# Editing an antibody Fv against an NAD(P)-binding domain-containing protein from Gammaproteobacteria

Target: MQHRKITFIGAGNMARAIIAGLVAGGYPAKSISVCAPSPKNRDALAADYGIISSGDNVAYAREAEVVVLAVKPQMM

Starting Fv, with heavy (HC) and light (LC) chains each numbered sequentially: VH: QVQLQQSGPELVKPGASVKMSCKASGYSYTVYYIGWVKQRTGQGLEWIGEIFPKKGITYYNEKFKDKATLTADKSSNTAYMQLSSLTSEDSAVYFCARSVLINGHFVDYWGQGTTVTVSS VL: DIELTQSPASLSASVGETVTITCRASGNIENEVAWYQQKQGKSPQLLVYKASNLEDGVPSRFSGSGSGTQYSLKINSLQPEDFGSYYCQHDYPVTPLTFGGGTKLEIK

Predicted starting complex, target first:
Amino acid sequence: MQHRKITFIGAGNMARAIIAGLVAGGYPAKSISVCAPSPKNRDALAADYGIISSGDNVAYAREAEVVVLAVKPQMM
Amino acid sequence: QVQLQQSGPELVKPGASVKMSCKASGYSYTVYYIGWVKQRTGQGLEWIGEIFPKKGITYYNEKFKDKATLTADKSSNTAYMQLSSLTSEDSAVYFCARSVLINGHFVDYWGQGTTVTVSS
Amino acid sequence: DIELTQSPASLSASVGETVTITCRASGNIENEVAWYQQKQGKSPQLLVYKASNLEDGVPSRFSGSGSGTQYSLKINSLQPEDFGSYYCQHDYPVTPLTFGGGTKLEIK
């Protein structure tokens, strides 16, 4: 099954909840990337779910077919 | 220094199965998958699939999904690949490879390869 | 599926020459390209990741470049130890990870 690439901008609790559901439902973890300015939360998501972590949100957002904005409102 | 030590060469008959291992050693803090690559003599590299040993999650190249089975034993840092229903087309060197997930996705270390020879 | 077309398939060159190997993707892969060197009888080794980042310990005579669908590996001032096979690789799109067909670099 082919899956569209998803990039999360933000590595907080909302991103974690959605990523956890996707992976538990069988979405390929290698098709999911998470980008955030600080590596702590995005690297934890990679370790927990086997997804890609990157600090380059522009490159990963440009390549994604789906972009999920998972940042706090004050950052937008 | 990270090392990926693969099991020794295998000489097997058509129709049999073979199971090879890839033991990761050395100190590492990064998050990784163990992938498997086929190379027939004089040919290029062909991705078979990969496993996330921490959680046991597997992904396969569709071409190999009925041929290869990937497992891992997290306690021994060892990944395994079983090839089934062997034919002469399965004679190749099989590499394991470590794929990192931090700051992108790429292979940083390769095992030495396991040679499988299928002969009648 | 995204396919990688590597060219040339083989290349003869002398020590001291500069060579360029190209990798063309059937779709935009946004710099998610790695380059590997494989010497005969050995396993591959990482040279370049994310199109242009040189792996630690790789000589500076190696460089990667490109964007979109077109990527290159350049080797300046070829040394005897540089002869072997070179592969490009992508892993970012929805399709399976694939390698280019390889370039065999031989001494002239």

All structures and outcomes here are computed predictions, unconfirmed by experiment.

## Step 1: HC F52G/I57V/Y59L

In CDR-H2, Phe52 rests against target Ala47 and Gly50, while Ile57 grazes Val23 and Tyr49. Tyr59 lies along target Pro28 to Lys30 and hydrogen-bonds to the Ala29 backbone. Are these edits predicted to disrupt association?

Result: Yes, association is disrupted, and the starting design stays. No reliable pose emerges, perhaps because both aromatic rings are gone.

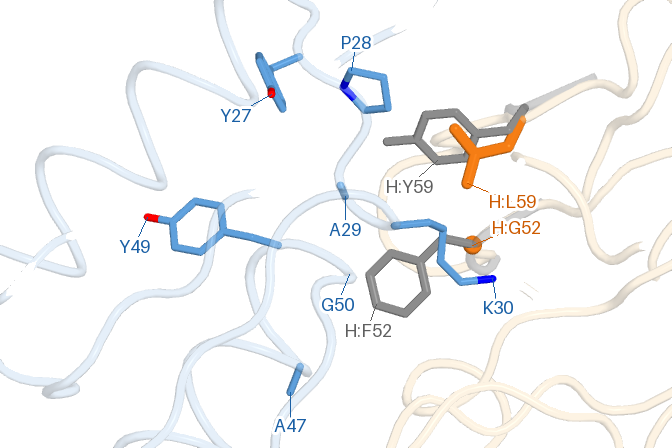
HC Y59L/F52G overlaid on the earlier pose near target Pro28, Lys30 and Gly50, with old side chains gray, new ones orange and the target blue. Dashes in these pictures mark polar contacts in a single prediction; the text goes by what most predictions agree on, which may be fewer bonds.

## Step 2: HC Y33R/F52I, LC E32D/D91S

HC Tyr33, in CDR-H1, contacts target Lys30 and Gly50, hydrogen-bonding to the latter's backbone. HC Phe52 meets target Ala47 and Gly50. LC Glu32 hydrogen-bonds to target Tyr60, and LC Asp91 brushes Lys30. Are these edits likely to harm predicted binding?

Result: Yes, likely very harmful, so they are dropped. The pose becomes uncertain. Arginine near target Lys30 may be repelled, though any of the edits could contribute.

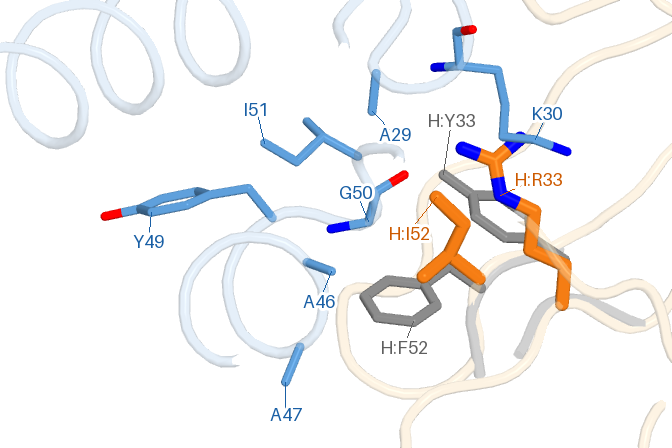
HC Y33R/F52I overlaid on the earlier pose near target Lys30, Ala47 and Gly50.

## Step 3: HC Y33H, LC D91E

HC Tyr33 sits against target Lys30 and Gly50, and LC Asp91 only skims Lys30. Is this variant a gain, a loss or neutral for predicted binding?

Result: A large loss, not kept. The Fv cannot be placed confidently. Histidine is aromatic but may be too short to reproduce tyrosine's bond to target Gly50.

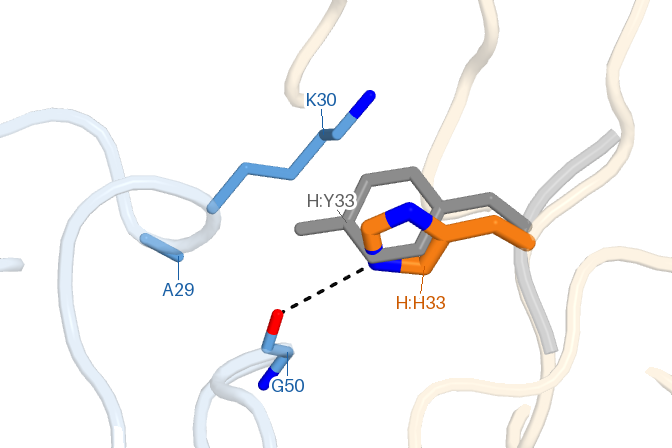
HC Y33H near target Ala29, Lys30 and Gly50.

## Step 4: HC L101T, LC D91N

HC Leu101, in CDR-H3, touches target Gly50 and Ile52 and pairs backbones with Ser53. LC Asp91 lies at the fringe of target Lys30. Is the variant predicted to improve on the best design so far?

Result: Yes, an improvement, and both edits carry forward. HC Thr101 keeps the target Ile52 and Ser53 contacts and adds a hydrogen bond to the Ile51 backbone. LC Asn91 makes no lasting contact. Threonine plausibly suits this strand edge, since it favors extended backbones and offers a hydroxyl.

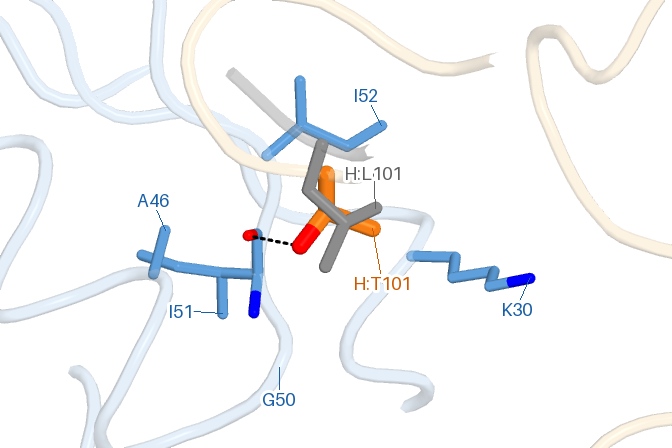
HC L101T beside target Gly50, Ile51 and Ile52.

## Step 5: HC Y33I/N103D/G104S, LC Y92F

HC Tyr33 contacts target Lys30 and Gly50. HC Asn103 and Gly104 form backbone hydrogen bonds with target Ser53, and LC Tyr92 leans on target Lys5. Do these edits disrupt the modelled association?

Result: Yes, severely, and they are discarded. No dependable pose remains. Losing Tyr33 again is a plausible cause, though the CDR-H3 edits could also disturb the backbone pairing.

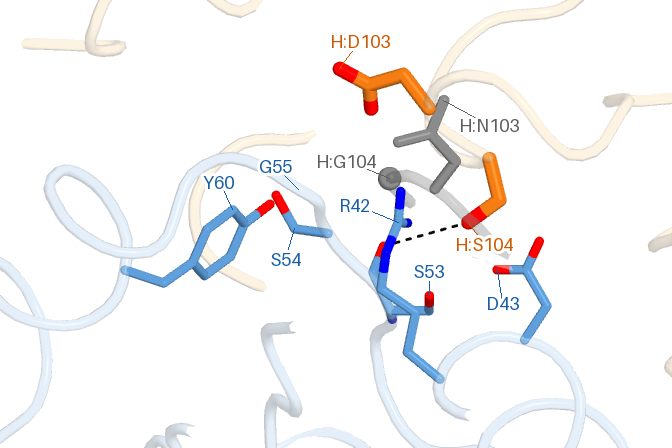
HC N103D/G104S near target Arg42, Ser53 and Tyr60.

## Step 6: HC V31S/N103E, LC V94P

HC Val31 touches target Ala47, and HC Asn103 bonds to Ser53. LC Val94 grazes target His3 and Ser31. Is harm to predicted binding likely?

Result: No, the edits are likely beneficial and carry forward. HC Glu103 keeps the backbone pairing, forms a salt bridge with target Arg42, and hydrogen-bonds to Ser54 and the Gly55 backbone. HC Ser31 still meets target Ala47, and LC Pro94 reaches Gln2. Glutamate's length and charge offer the likeliest explanation, although its effect is not isolated.

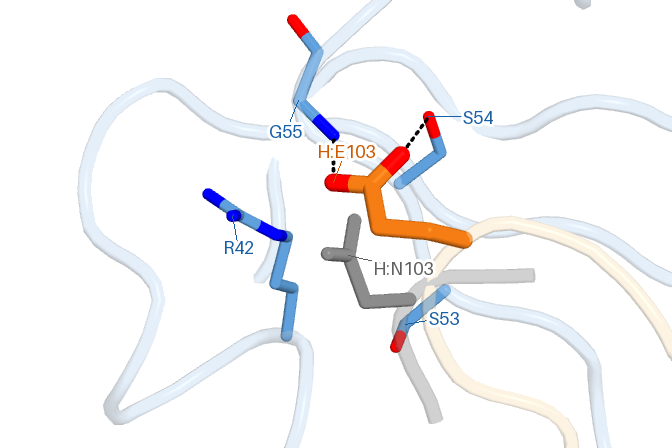
HC N103E beside target Arg42, Ser53, Ser54 and Gly55.

## Step 7: HC I34M/H105Q, LC E30G/P93A

HC Ile34 has no stable target contact, while HC His105 touches target Lys30. LC Glu30 forms a salt bridge with target Arg62 but also lies against Glu63. LC Pro93 contacts target Lys30 and Ser31. Does the prediction show gain, loss or no change?

Result: Gain, making this the best design so far. HC Gln105 moves to target Ile52, and HC Met34 stays off the interface. The LC Ala93 backbone hydrogen-bonds to target Lys5. LC Gly30 gives up the salt bridge, but LC Asn28 and Tyr92 now hydrogen-bond to target Glu63. Removing an acid beside Glu63 may relieve repulsion, and replacing proline may free the loop.

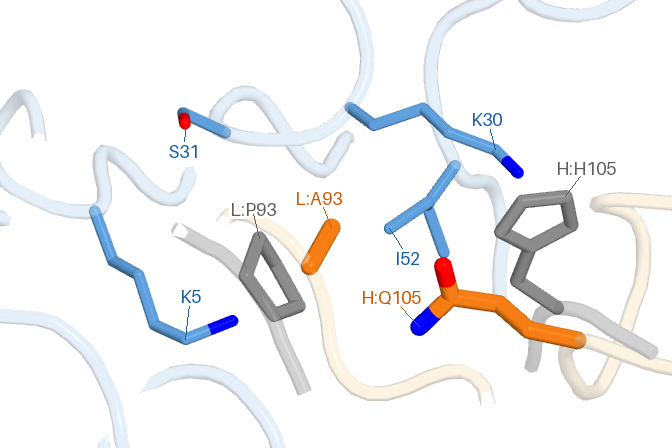
LC P93A and HC H105Q near target Lys5, Lys30 and Ile52.

## Step 8: HC Y33L/Y59R

Both tyrosines flank target Lys30, with Tyr33 bonding to the target backbone at Gly50 and Tyr59 at Ala29. Is this a predicted improvement over the best design so far?

Result: No, a large setback, and it is dropped. The model finds no trustworthy pose. Leucine lacks a hydroxyl, and arginine may repel target Lys30.

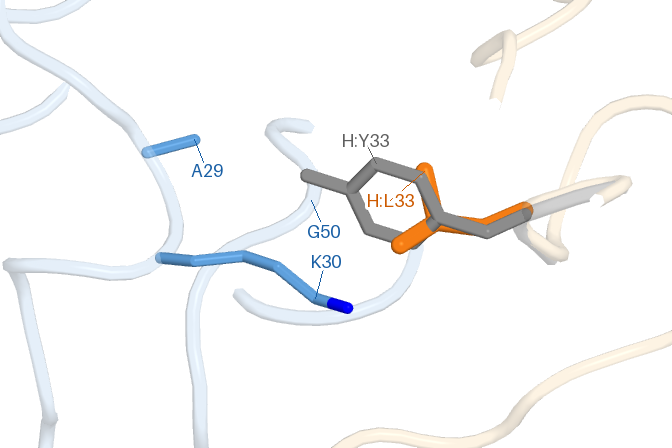
HC Y33L overlaid on the earlier pose near target Ala29, Lys30 and Gly50.

## Step 9: HC K54R/E103Y, LC P94S/T95N

HC Lys54 forms a salt bridge with target Asp48 and bonds to the Ala47 backbone. HC Glu103 engages target Arg42 and Ser53 to Gly55. LC Pro94 touches target Gln2 and Lys5, and LC Thr95 brushes Gln2. Is association expected to be disrupted?

Result: Yes, so the edits are set aside. HC Arg54 keeps its bond to target Ala47 but loses the salt bridge. HC Tyr103 only grazes target Ser53, and both new LC residues disengage. The missing charge pairs probably matter.

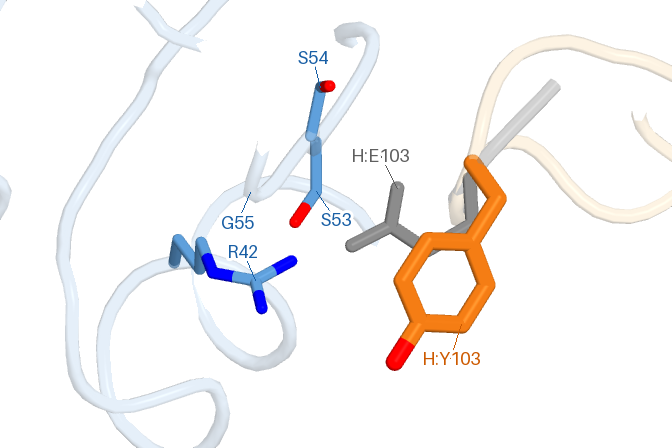
HC E103Y near target Arg42, Ser53, Ser54 and Gly55.

## Step 10: HC E50D, LC P94S

HC Glu50 lies against target Lys30 and forms a salt bridge with it. LC Pro94 rests on target Gln2 and Lys5. Are these edits likely to hurt predicted binding?

Result: No, likely neutral, and they are not adopted. HC Asp50 preserves the salt bridge, and HC Gln105 turns to bond with target Lys30. LC Ser94 loses contact. Charge seems to matter more than length at HC 50.

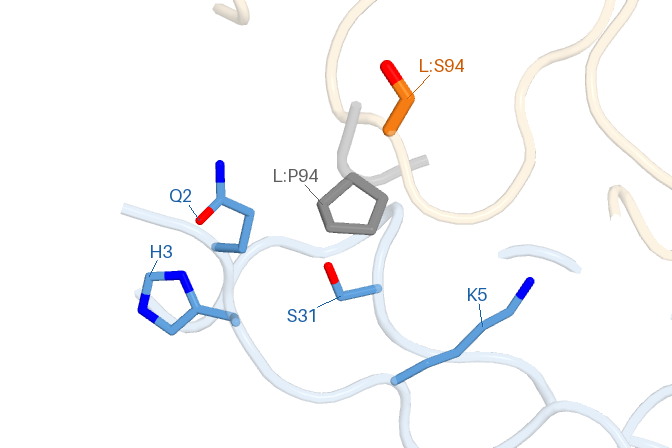
LC P94S near target Gln2, His3, Lys5 and Ser31.

## Step 11: HC E103K/Q105H

Glu103 bonds with target Arg42 and Ser53 to Gly55, while Gln105 touches target Ile52. Is the predicted effect gain, loss or neutral?

Result: Loss, so neither edit is kept. Lys103 retains only the backbone pairing with target Ser53, and His105 returns to target Lys30. A positive charge probably fits poorly near Arg42.

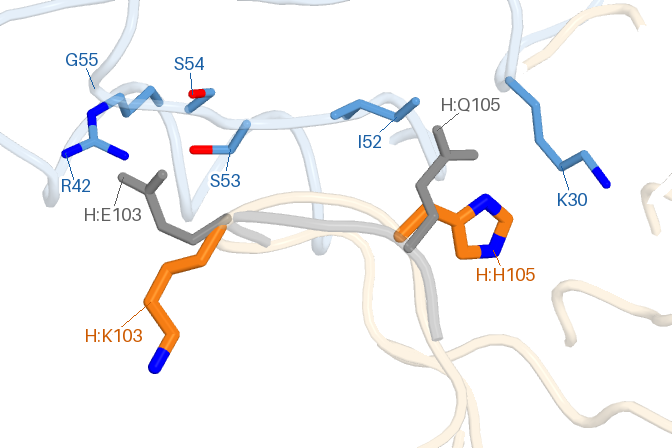
HC E103K/Q105H near target Lys30, Arg42, Ile52 and Ser53.

## Step 12: HC S31L, LC N91F/Y92D

HC Ser31 meets target Ala47, and LC Asn91 skims Lys30. LC Tyr92 contacts target Lys5 and hydrogen-bonds to Glu63. Is the variant computed to beat the best design so far?

Result: No, it falls behind and is dropped. HC Leu31 and LC Phe91 make much the same contacts as before, but LC Asp92 disengages and LC Asn28 loses target Glu63. Aspartate is short, and Glu63 may repel it.

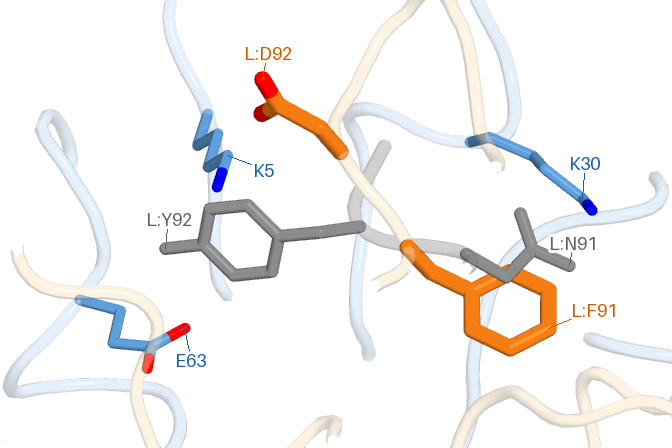
LC Y92D/N91F near target Lys5, Lys30 and Glu63.

## Step 13: HC Y59R/E103V, LC N91R

HC Tyr59 lines target Pro28 to Lys30, HC Glu103 bonds with Arg42 and Ser53 to Gly55, and LC Asn91 brushes Lys30. Do these edits disrupt predicted association?

Result: Yes, severely, and none is kept. No credible pose emerges. Both arginines may crowd positive charge around target Lys30, and valine cannot form glutamate's side-chain bonds.

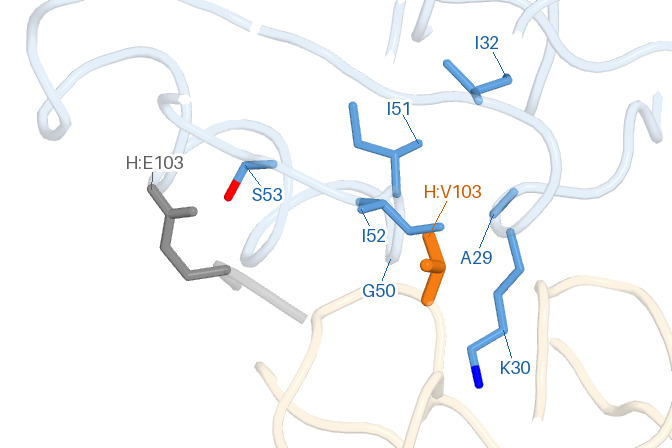
HC E103V overlaid on the earlier pose near target Lys30, Ile52 and Ser53.

## Step 14: HC S31F/G104N

Ser31 touches target Ala47, and Gly104 grazes target Tyr60. Is this pair likely to be harmful to modelled binding?

Result: Yes, likely harmful, so it is discarded. Phe31 still reaches only target Ala47, and Asn104 has no steady partner. Hydrogen bonds to target Ala47, Glu63 and Lys5 disappear elsewhere, suggesting that the added bulk shifts the pose.

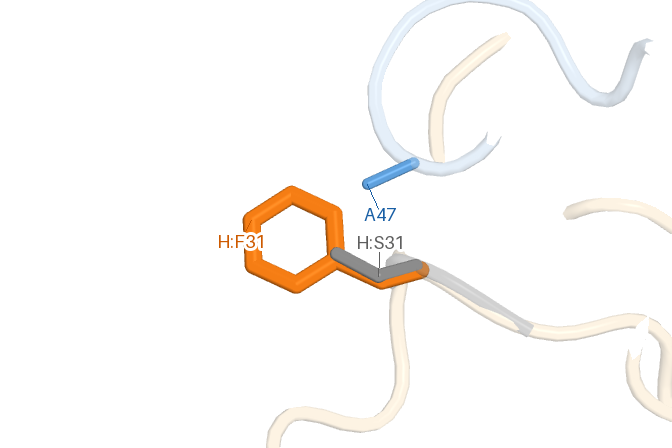
HC S31F beside target Ala47.

## Step 15: HC K54R/E103Y

Lys54 forms a salt bridge with target Asp48, and Glu103 with target Arg42. Does this pair give a predicted gain, loss or no change?

Result: Loss, and it is not kept. Arg54 stays against target Asp48 without the salt bridge, and Tyr103 disengages. These edits therefore suffice for a loss without step 9's LC edits, though their separate shares are unknown.

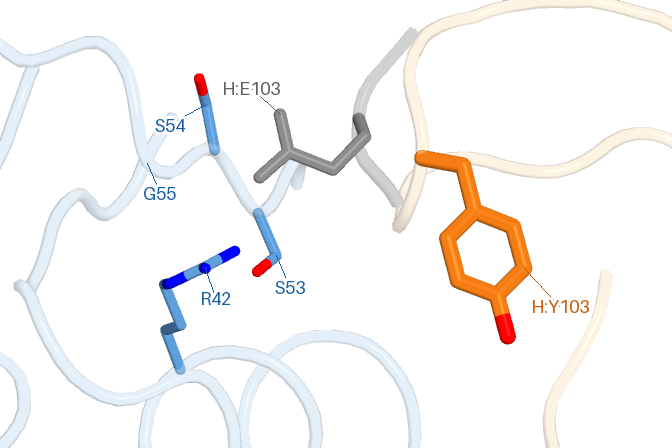
HC E103Y shown with target Arg42, Ser53, Ser54 and Gly55.

## The final design

The best design overall comes from step 7 and carries HC V31S/I34M/L101T/N103E/H105Q and LC E30G/D91N/P93A/V94P. It is predicted to bind far better than the start, with a confidently modelled interface.

Final sequence: VH: QVQLQQSGPELVKPGASVKMSCKASGYSYTSYYMGWVKQRTGQGLEWIGEIFPKKGITYYNEKFKDKATLTADKSSNTAYMQLSSLTSEDSAVYFCARSVTIEGQFVDYWGQGTTVTVSS VL: DIELTQSPASLSASVGETVTITCRASGNIGNEVAWYQQKQGKSPQLLVYKASNLEDGVPSRFSGSGSGTQYSLKINSLQPEDFGSYYCQHNYAPTPLTFGGGTKLEIK

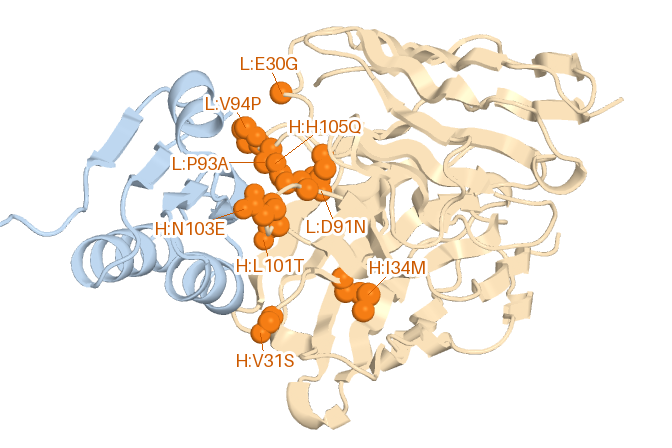
The final complex, with the target pale blue, the binder pale orange and side chains that differ from the start as orange spheres.

## What this target wants

Since edits came in groups, single-position preferences are inferences. Around target Lys30, the predictions favor tyrosines at HC 33 and 59, whose rings pack while their hydroxyls can reach the target backbone, and either acid at HC 50. Nearby, they favor HC Phe52 against target Asp48 to Gly50, and HC Lys54 opposite Asp48.

Along the target's Ile52 to Ser54 strand, they favor backbone pairing with CDR-H3, a small hydroxyl side chain at HC 101, and glutamate at HC 103 to reach Arg42. Near target Glu63, they favor neutral hydrogen-bond donors such as LC Asn28 and Tyr92.

The predictions argue against replacing either HC tyrosine, adding positive charge near target Lys30 or Arg42, placing acids beside Glu63, and adding bulk at HC 31 or 104.